The target is a DUF1273 domain-containing protein from Oscillospiraceae.

Target sequence: MREKTCCFTGHRVIPARSLPALAKELEQTLRRLIGAGVRYFGAGGALGFDTLAAETVLRLKGEYPGIRLILVLPCRDQTRGWREADVRRYRDILSRADKVVYTAERYSPGCMHRRNRHLVENSSVCVAYCTRETGGSAYTAQYARQRGLRLVLLGAGERPPSCAGGPSSL

Starting binder sequence: QKPTLAEYLENLRKFFKAQRELLELIRDAAARKAERAANGQPPDAQDGVDPGDIEMYLEEMRQAYEANQ

All structures and outcomes described here are computed predictions, plausible but untested by experiment.

## Mutant 1: E21->D

Binding after E21->D is predicted to be stronger than in the starting design. In the binder's first helix, E21 grazes target T134 and Q142, whereas D21 grazes only T134. The swap keeps the negative charge and shortens the side chain by one carbon, but such faint contacts do not explain the gain. This mutant becomes the working design.

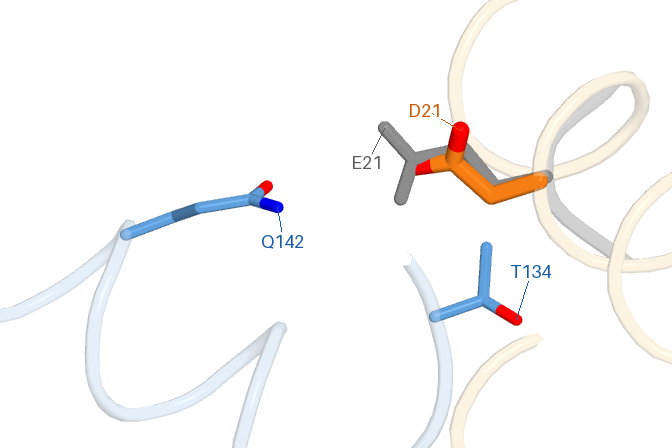
E21->D near target T134 and Q142, with the old side chain in gray, the new one in orange and target residues in blue. Throughout, dashed lines are the polar contacts of just the one model drawn; the text follows the consensus of the predictions, so the two can differ.

## Mutant 2: E55->D

The binder bearing E55->D is expected to stick to the target about as well as the working design. At this position in the second helix, either acid hydrogen-bonds to target Y107 and rests against P109, so the extra reach of glutamate appears unnecessary. The working design keeps E55.

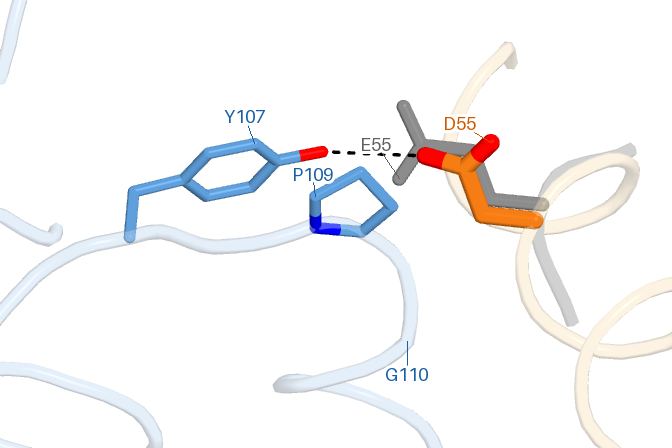
E55->D beside target Y107, P109 and G110.

## Mutant 3: R32->Q

Binding of the target after R32->Q is computed to deteriorate sharply. Binder R32, in the first helix, lies against target R132 despite their shared positive charge. With glutamine, the binder cannot be placed reliably on the target. Arginines can stack through their flat guanidinium groups, and such packing may outweigh the repulsion here. R32 stays.

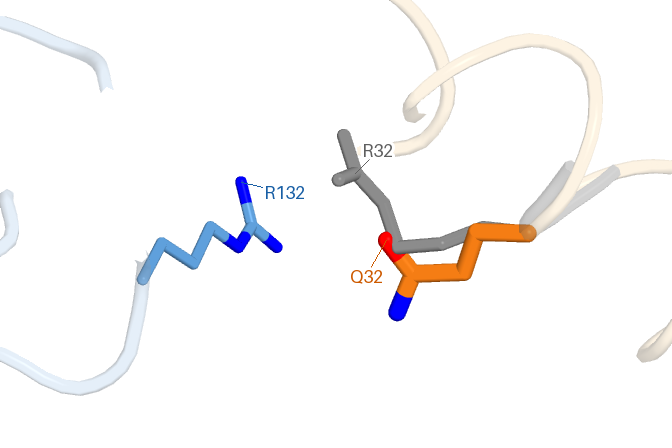
R32->Q near target R132, with the mutant superimposed on the working design's pose.

## Mutant 4: R32->E + Y57->H + E59->F

Predicted binding after R32->E + Y57->H + E59->F is far weaker. In the working design, R32 meets target R132, while in the second helix Y57 hydrogen-bonds to the backbone of target G135 and E59 forms a salt bridge with target R114. The mutant has no dependable bound structure, and because these positions change together, the loss cannot be assigned to any one. None of the swaps is kept.

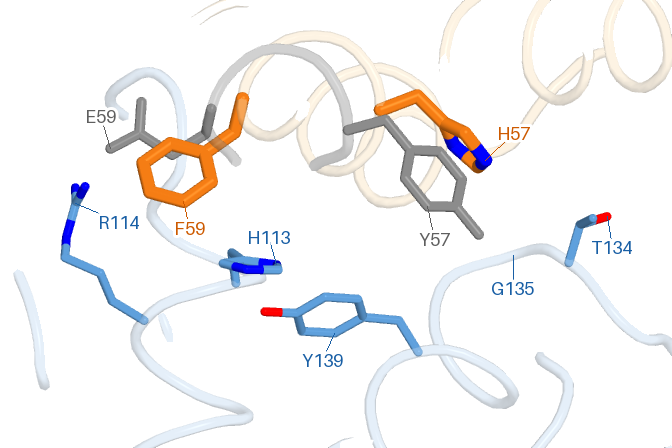
Y57->H + E59->F among target H113, R114, T134, G135 and Y139.

## Mutant 5: E35->A + G52->E

The binder bearing E35->A + G52->E is predicted to hold the target better than the working design. Position 35, in the first helix, makes no lasting contact before or after. In the second helix, G52 also lacks a steady partner, but E52 reaches target R12, Y107 and M112 and hydrogen-bonds to Y107, while binder E55 loses its own bond to that tyrosine. Adding a side chain where glycine has none is the likelier source of the gain, although it is not tested alone. Both swaps are carried forward.

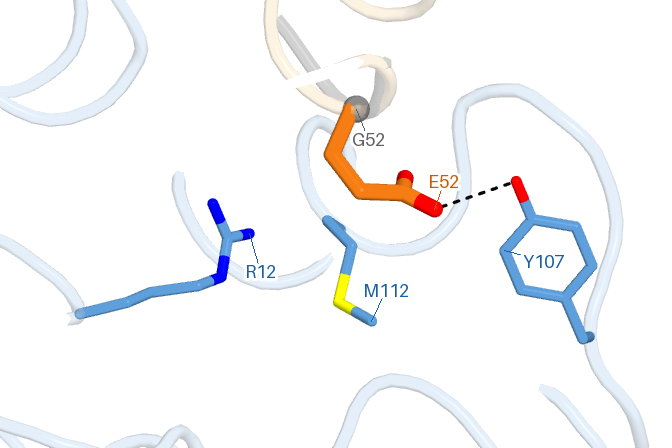
G52->E with target R12, Y107 and M112.

## Mutant 6: Q63->K

Modelled binding of the target improves after Q63->K. Q63, in the binder's second helix, has no stable contact, and K63 sits near the similarly charged target R117, which would ordinarily be unfavorable. Elsewhere, binder E59 gains packing against target R114. The benefit may therefore be indirect, since the lysine's own surroundings do not account for it. K63 joins the working design.

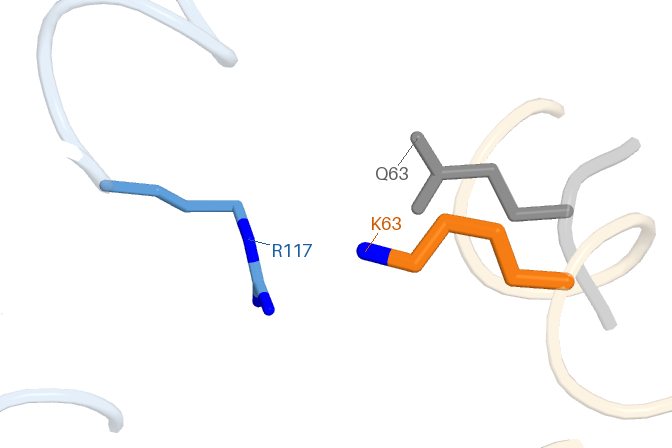
Q63->K next to target R117.

## Mutant 7: Q46->F + E55->D

Binding after Q46->F + E55->D is computed to be about the same. In the binder's loop, Q46 leans on target V13 and hydrogen-bonds through its backbone to target R132. F46 preserves both interactions and adds packing against target H11 and R132, while D55 touches target P109 just as E55 does. The ring's wider footprint brings no evident benefit in this pairing, and neither swap is retained.

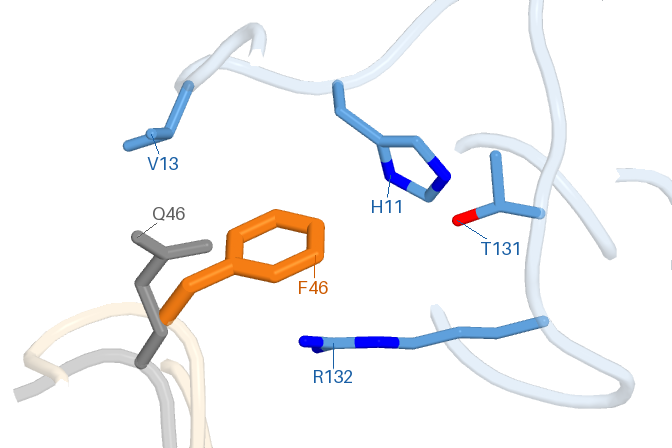
Q46->F alongside target H11, V13, T131 and R132.

## Mutant 8: M56->Q

The binder bearing M56->Q is expected to stick far less well than the working design. M56 extends from the second helix to nestle among target H113, G135, G136 and Y139. Glutamine is similar in length, yet no reliable complex emerges with it. The site probably favors methionine's flexible, nonpolar side chain, as a polar amide is costly to bury without suitable hydrogen-bond partners. M56 is kept.

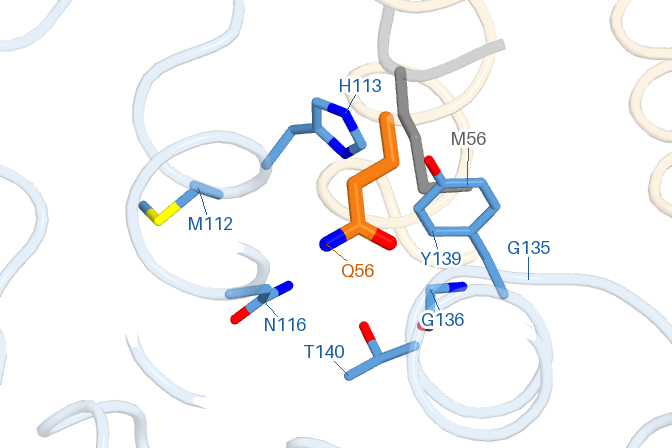
M56->Q amid target residues including H113, G135, G136 and Y139.

## Mutant 9: R32->E

Binding of the target after R32->E alone is predicted to deteriorate greatly. Binder E32 forms a salt bridge with target R132, replacing a like-charge pair with an attractive one. However, the arginine's packing against R132 disappears, and binder E59 loses its packing against target H113 and R114. R32 may help seat the binder in a way that charge complementarity cannot replace. The swap is dropped.

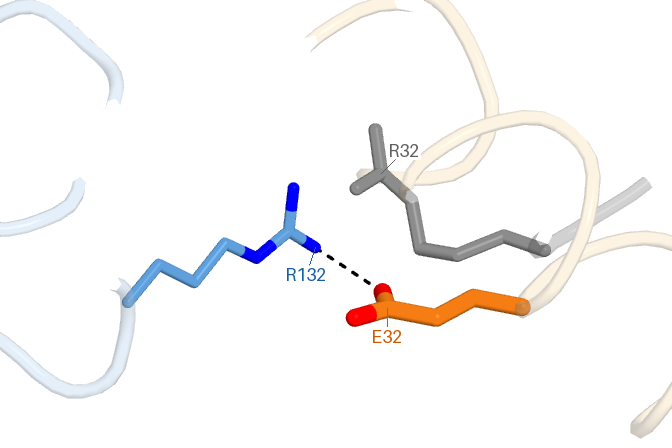
R32->E opposite target R132.

## Mutant 10: Y57->L

Computed binding after Y57->L is much weaker. Binder Y57 hydrogen-bonds to the backbone of target G135, which leucine's side chain cannot do, and the mutant's position on the target is uncertain. The hydroxyl, the ring that positions it, or both appear to matter. The working design retains Y57.

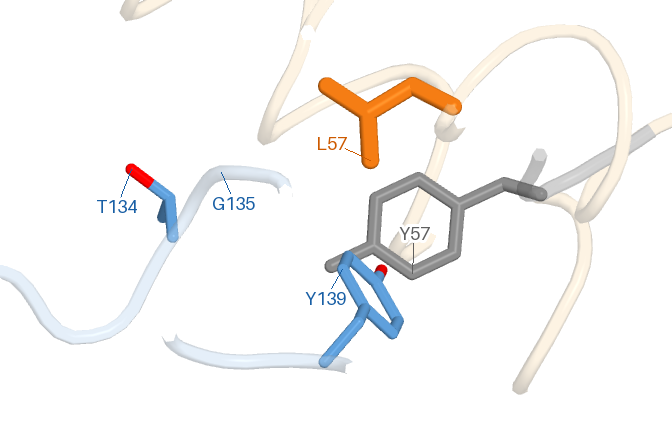
Y57->L near target T134, G135 and Y139.

## Mutant 11: E24->R

The binder bearing E24->R is predicted to grip the target about as well as the working design. E24, in the first helix, rests on target T134, and R24 keeps that contact while also reaching target E133. No salt bridge accompanies the new packing, and the tolerated reversal suggests that charge matters little here. The swap is not adopted.

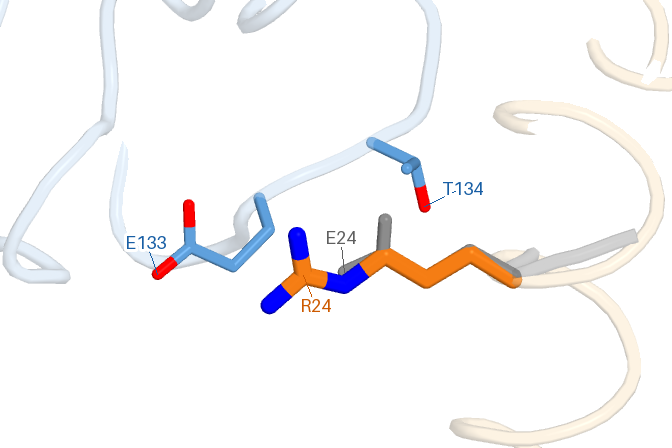
E24->R beside target E133 and T134.

## Mutant 12: L12->Q + E24->Q + Q46->H

Binding of the target after L12->Q + E24->Q + Q46->H is expected to improve. Position 12, in the binder's first helix, has no persistent target contact in either form. Q24 lies against target T134 as E24 does, and H46 preserves the loop's packing against target V13 and its backbone hydrogen bond to target R132. These unchanged contacts neither explain the gain nor single out a swap. All three enter the working design.

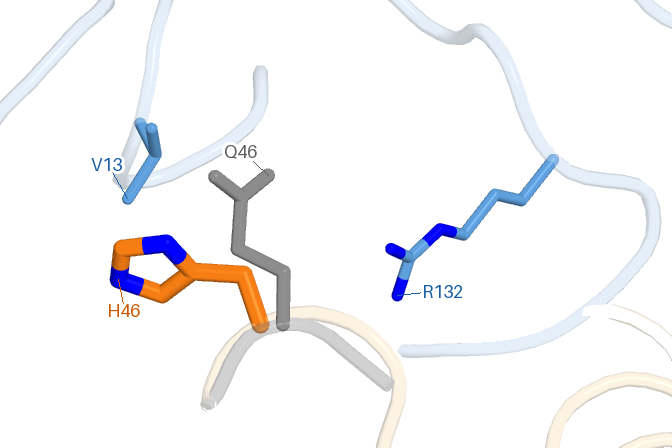
Q46->H with target V13 and R132.

## Mutant 13: R32->N + D47->K + D50->E

Binding after R32->N + D47->K + D50->E is predicted to be weaker. N32 gives up the arginine's contact with target R132. In the binder's loop, where D47 has no steady partner, K47 and its neighbor G48 now form backbone hydrogen bonds to R132, while E50, like D50, only brushes target R12. Binder E52 also loses its packing against target Y107. Removing R32 is a plausible cause, perhaps softened by the new loop bonds, but the effects cannot be separated. The working design is unchanged.

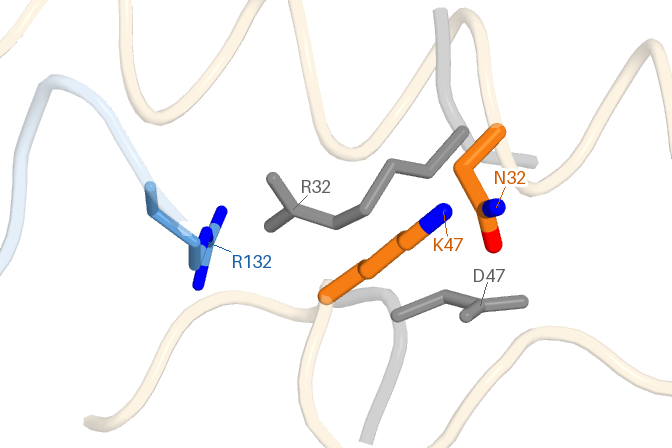
R32->N + D47->K around target R132.

## Mutant 14: E59->N

The binder bearing E59->N is computed to adhere far more poorly than the working design. Binder E59 lies against target H113 and R114 and forms a salt bridge with the latter, whereas the shorter, neutral asparagine merely skims H113. Reach and negative charge probably both contribute, though this swap removes them together. E59 remains.

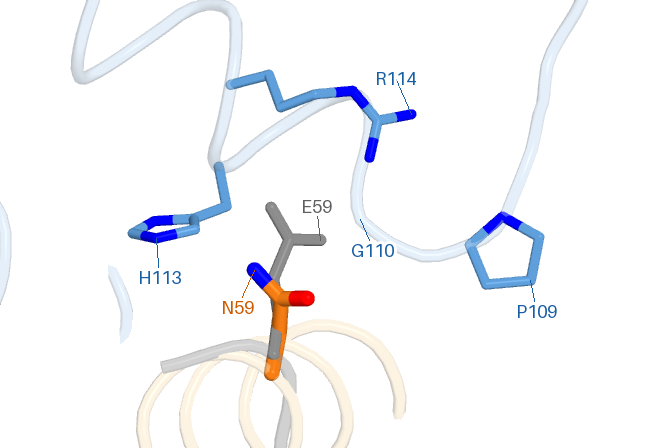
E59->N near target P109, G110, H113 and R114.

## Mutant 15: E52->F

Modelled binding of the target deteriorates after E52->F. In the working design, E52 contacts target Y107 and M112 and hydrogen-bonds to Y107 and the backbone of G110. F52 fits against target R12, Y107 and M112 but makes neither bond. Binder E55 takes over both bonding partners, while binder E59 loses its packing against target R114. Bulk alone thus seems an incomplete substitute for the carboxylate at position 52, and E52 is kept.

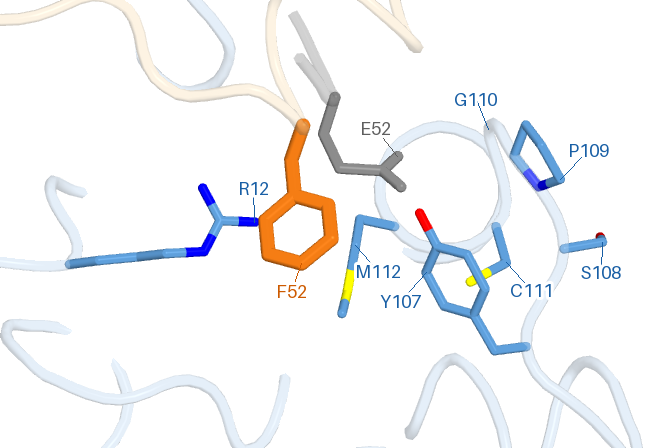
E52->F among target residues including R12, Y107, G110 and M112.

## Mutant 16: E60->I

Binding after E60->I is expected to be roughly the same. E60, in the binder's second helix, both packs against and hydrogen-bonds to target H113 and Y139, and forms a salt bridge with target R117. Isoleucine preserves only the packing. Binder E52 also loses its bond to target G110, and binder K63 is no longer close to R117. Packing may be the main requirement at position 60, or reduced repulsion may offset the lost bonds. The working design keeps E60.

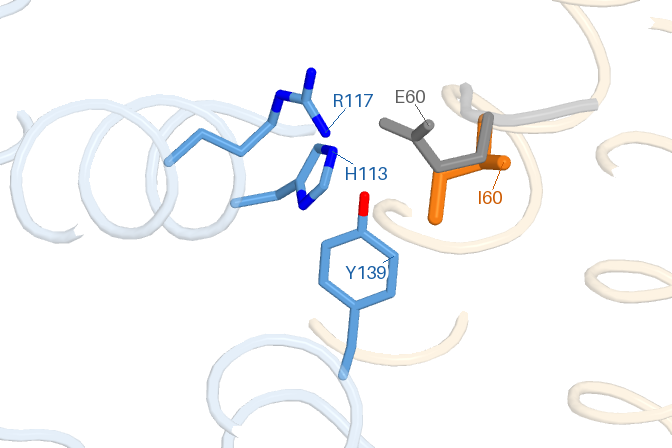
E60->I facing target H113, R117 and Y139.

## Mutant 17: R32->K + E55->D + E60->P

The binder bearing R32->K + E55->D + E60->P is predicted to stick far worse than the working design. The original residues contact target R132, P109 and the H113/R117/Y139 patch, respectively, but the mutant yields no trustworthy bound arrangement. Given its earlier tolerance, E55->D is the least likely cause. Lysine keeps arginine's charge without its flat end group, and proline tends to disrupt helices because it lacks a backbone amide hydrogen, so either could be responsible. All three swaps are discarded.

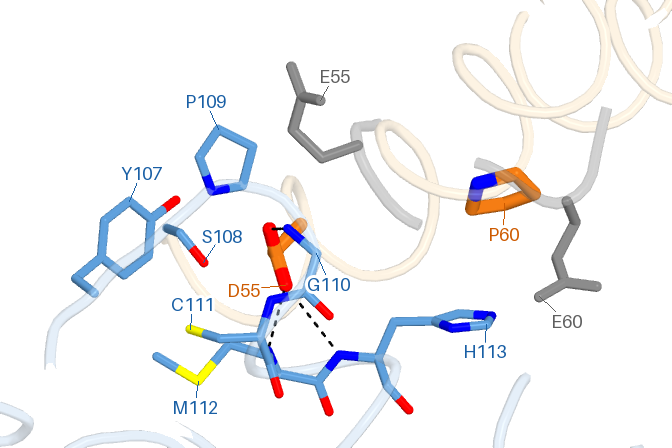
E55->D + E60->P along target residues Y107 to H113.

## Mutant 18: D50->E + Y57->M + E60->P

Binding of the target after D50->E + Y57->M + E60->P is computed to deteriorate severely. Binder D50 has only a glancing contact with target R12 to lose. Methionine, however, cannot reproduce the hydroxyl bond from Y57 to target G135, and proline may distort the helix facing target H113, R117 and Y139. No convincing placement is found for the mutant, and each swap's share of the loss is unresolved. None is carried forward.

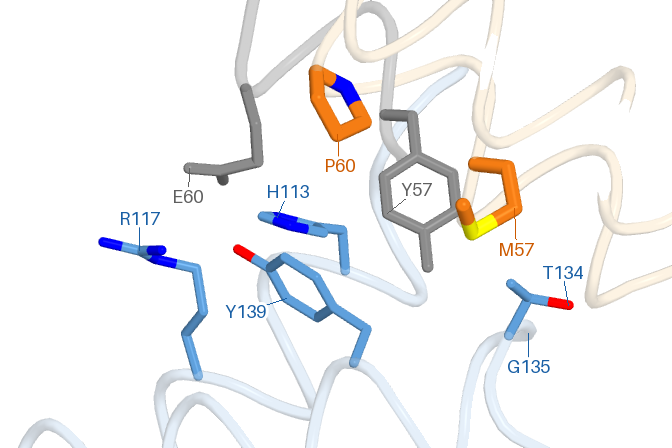
Y57->M + E60->P with target H113, R117, T134, G135 and Y139.

## Final design and target preferences

The best design overall is mutant 12, which differs from the start by L12->Q + E21->D + E24->Q + E35->A + Q46->H + G52->E + Q63->K. It is predicted to bind far better than the starting binder, with a confidently modelled interface.

Final binder sequence: QKPTLAEYLENQRKFFKAQRDLLQLIRDAAARKAARAANGQPPDAHDGVDPEDIEMYLEEMRKAYEANQ

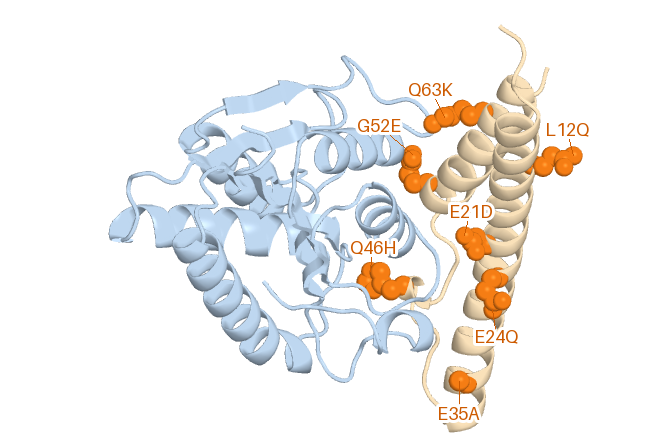
The final complex, with the target in pale blue, the binder in pale orange and side chains that differ from the start as orange spheres.

The predictions favor a binder whose second helix carries much of the interface. It presents a nonpolar M56 among target H113, G135, G136 and Y139, a tyrosine at 57 bonding to the target G135 backbone, and a long, acidic E59 paired with target R114. Glutamate at 52 suits target Y107 and G110 better than phenylalanine does. Outside this helix, arginine is strongly favored at 32, against target R132, despite the like charges.

Binder D21 and K63 are also favored, for less clear reasons. Positions 24, 46 and 55 appear tolerant when their packing is preserved, and position 60 accepts glutamate or isoleucine. Binder K17, L25 and D53 contact target Q142, T134 and G135/G136, respectively, but their importance is untested.

The predictions argue against replacing binder R32, even to gain a salt bridge, and against a polar amide at 56, an aliphatic residue at 57 or a short, neutral one at 59. Proline at 60 is probably also best avoided, although it appears only alongside other swaps.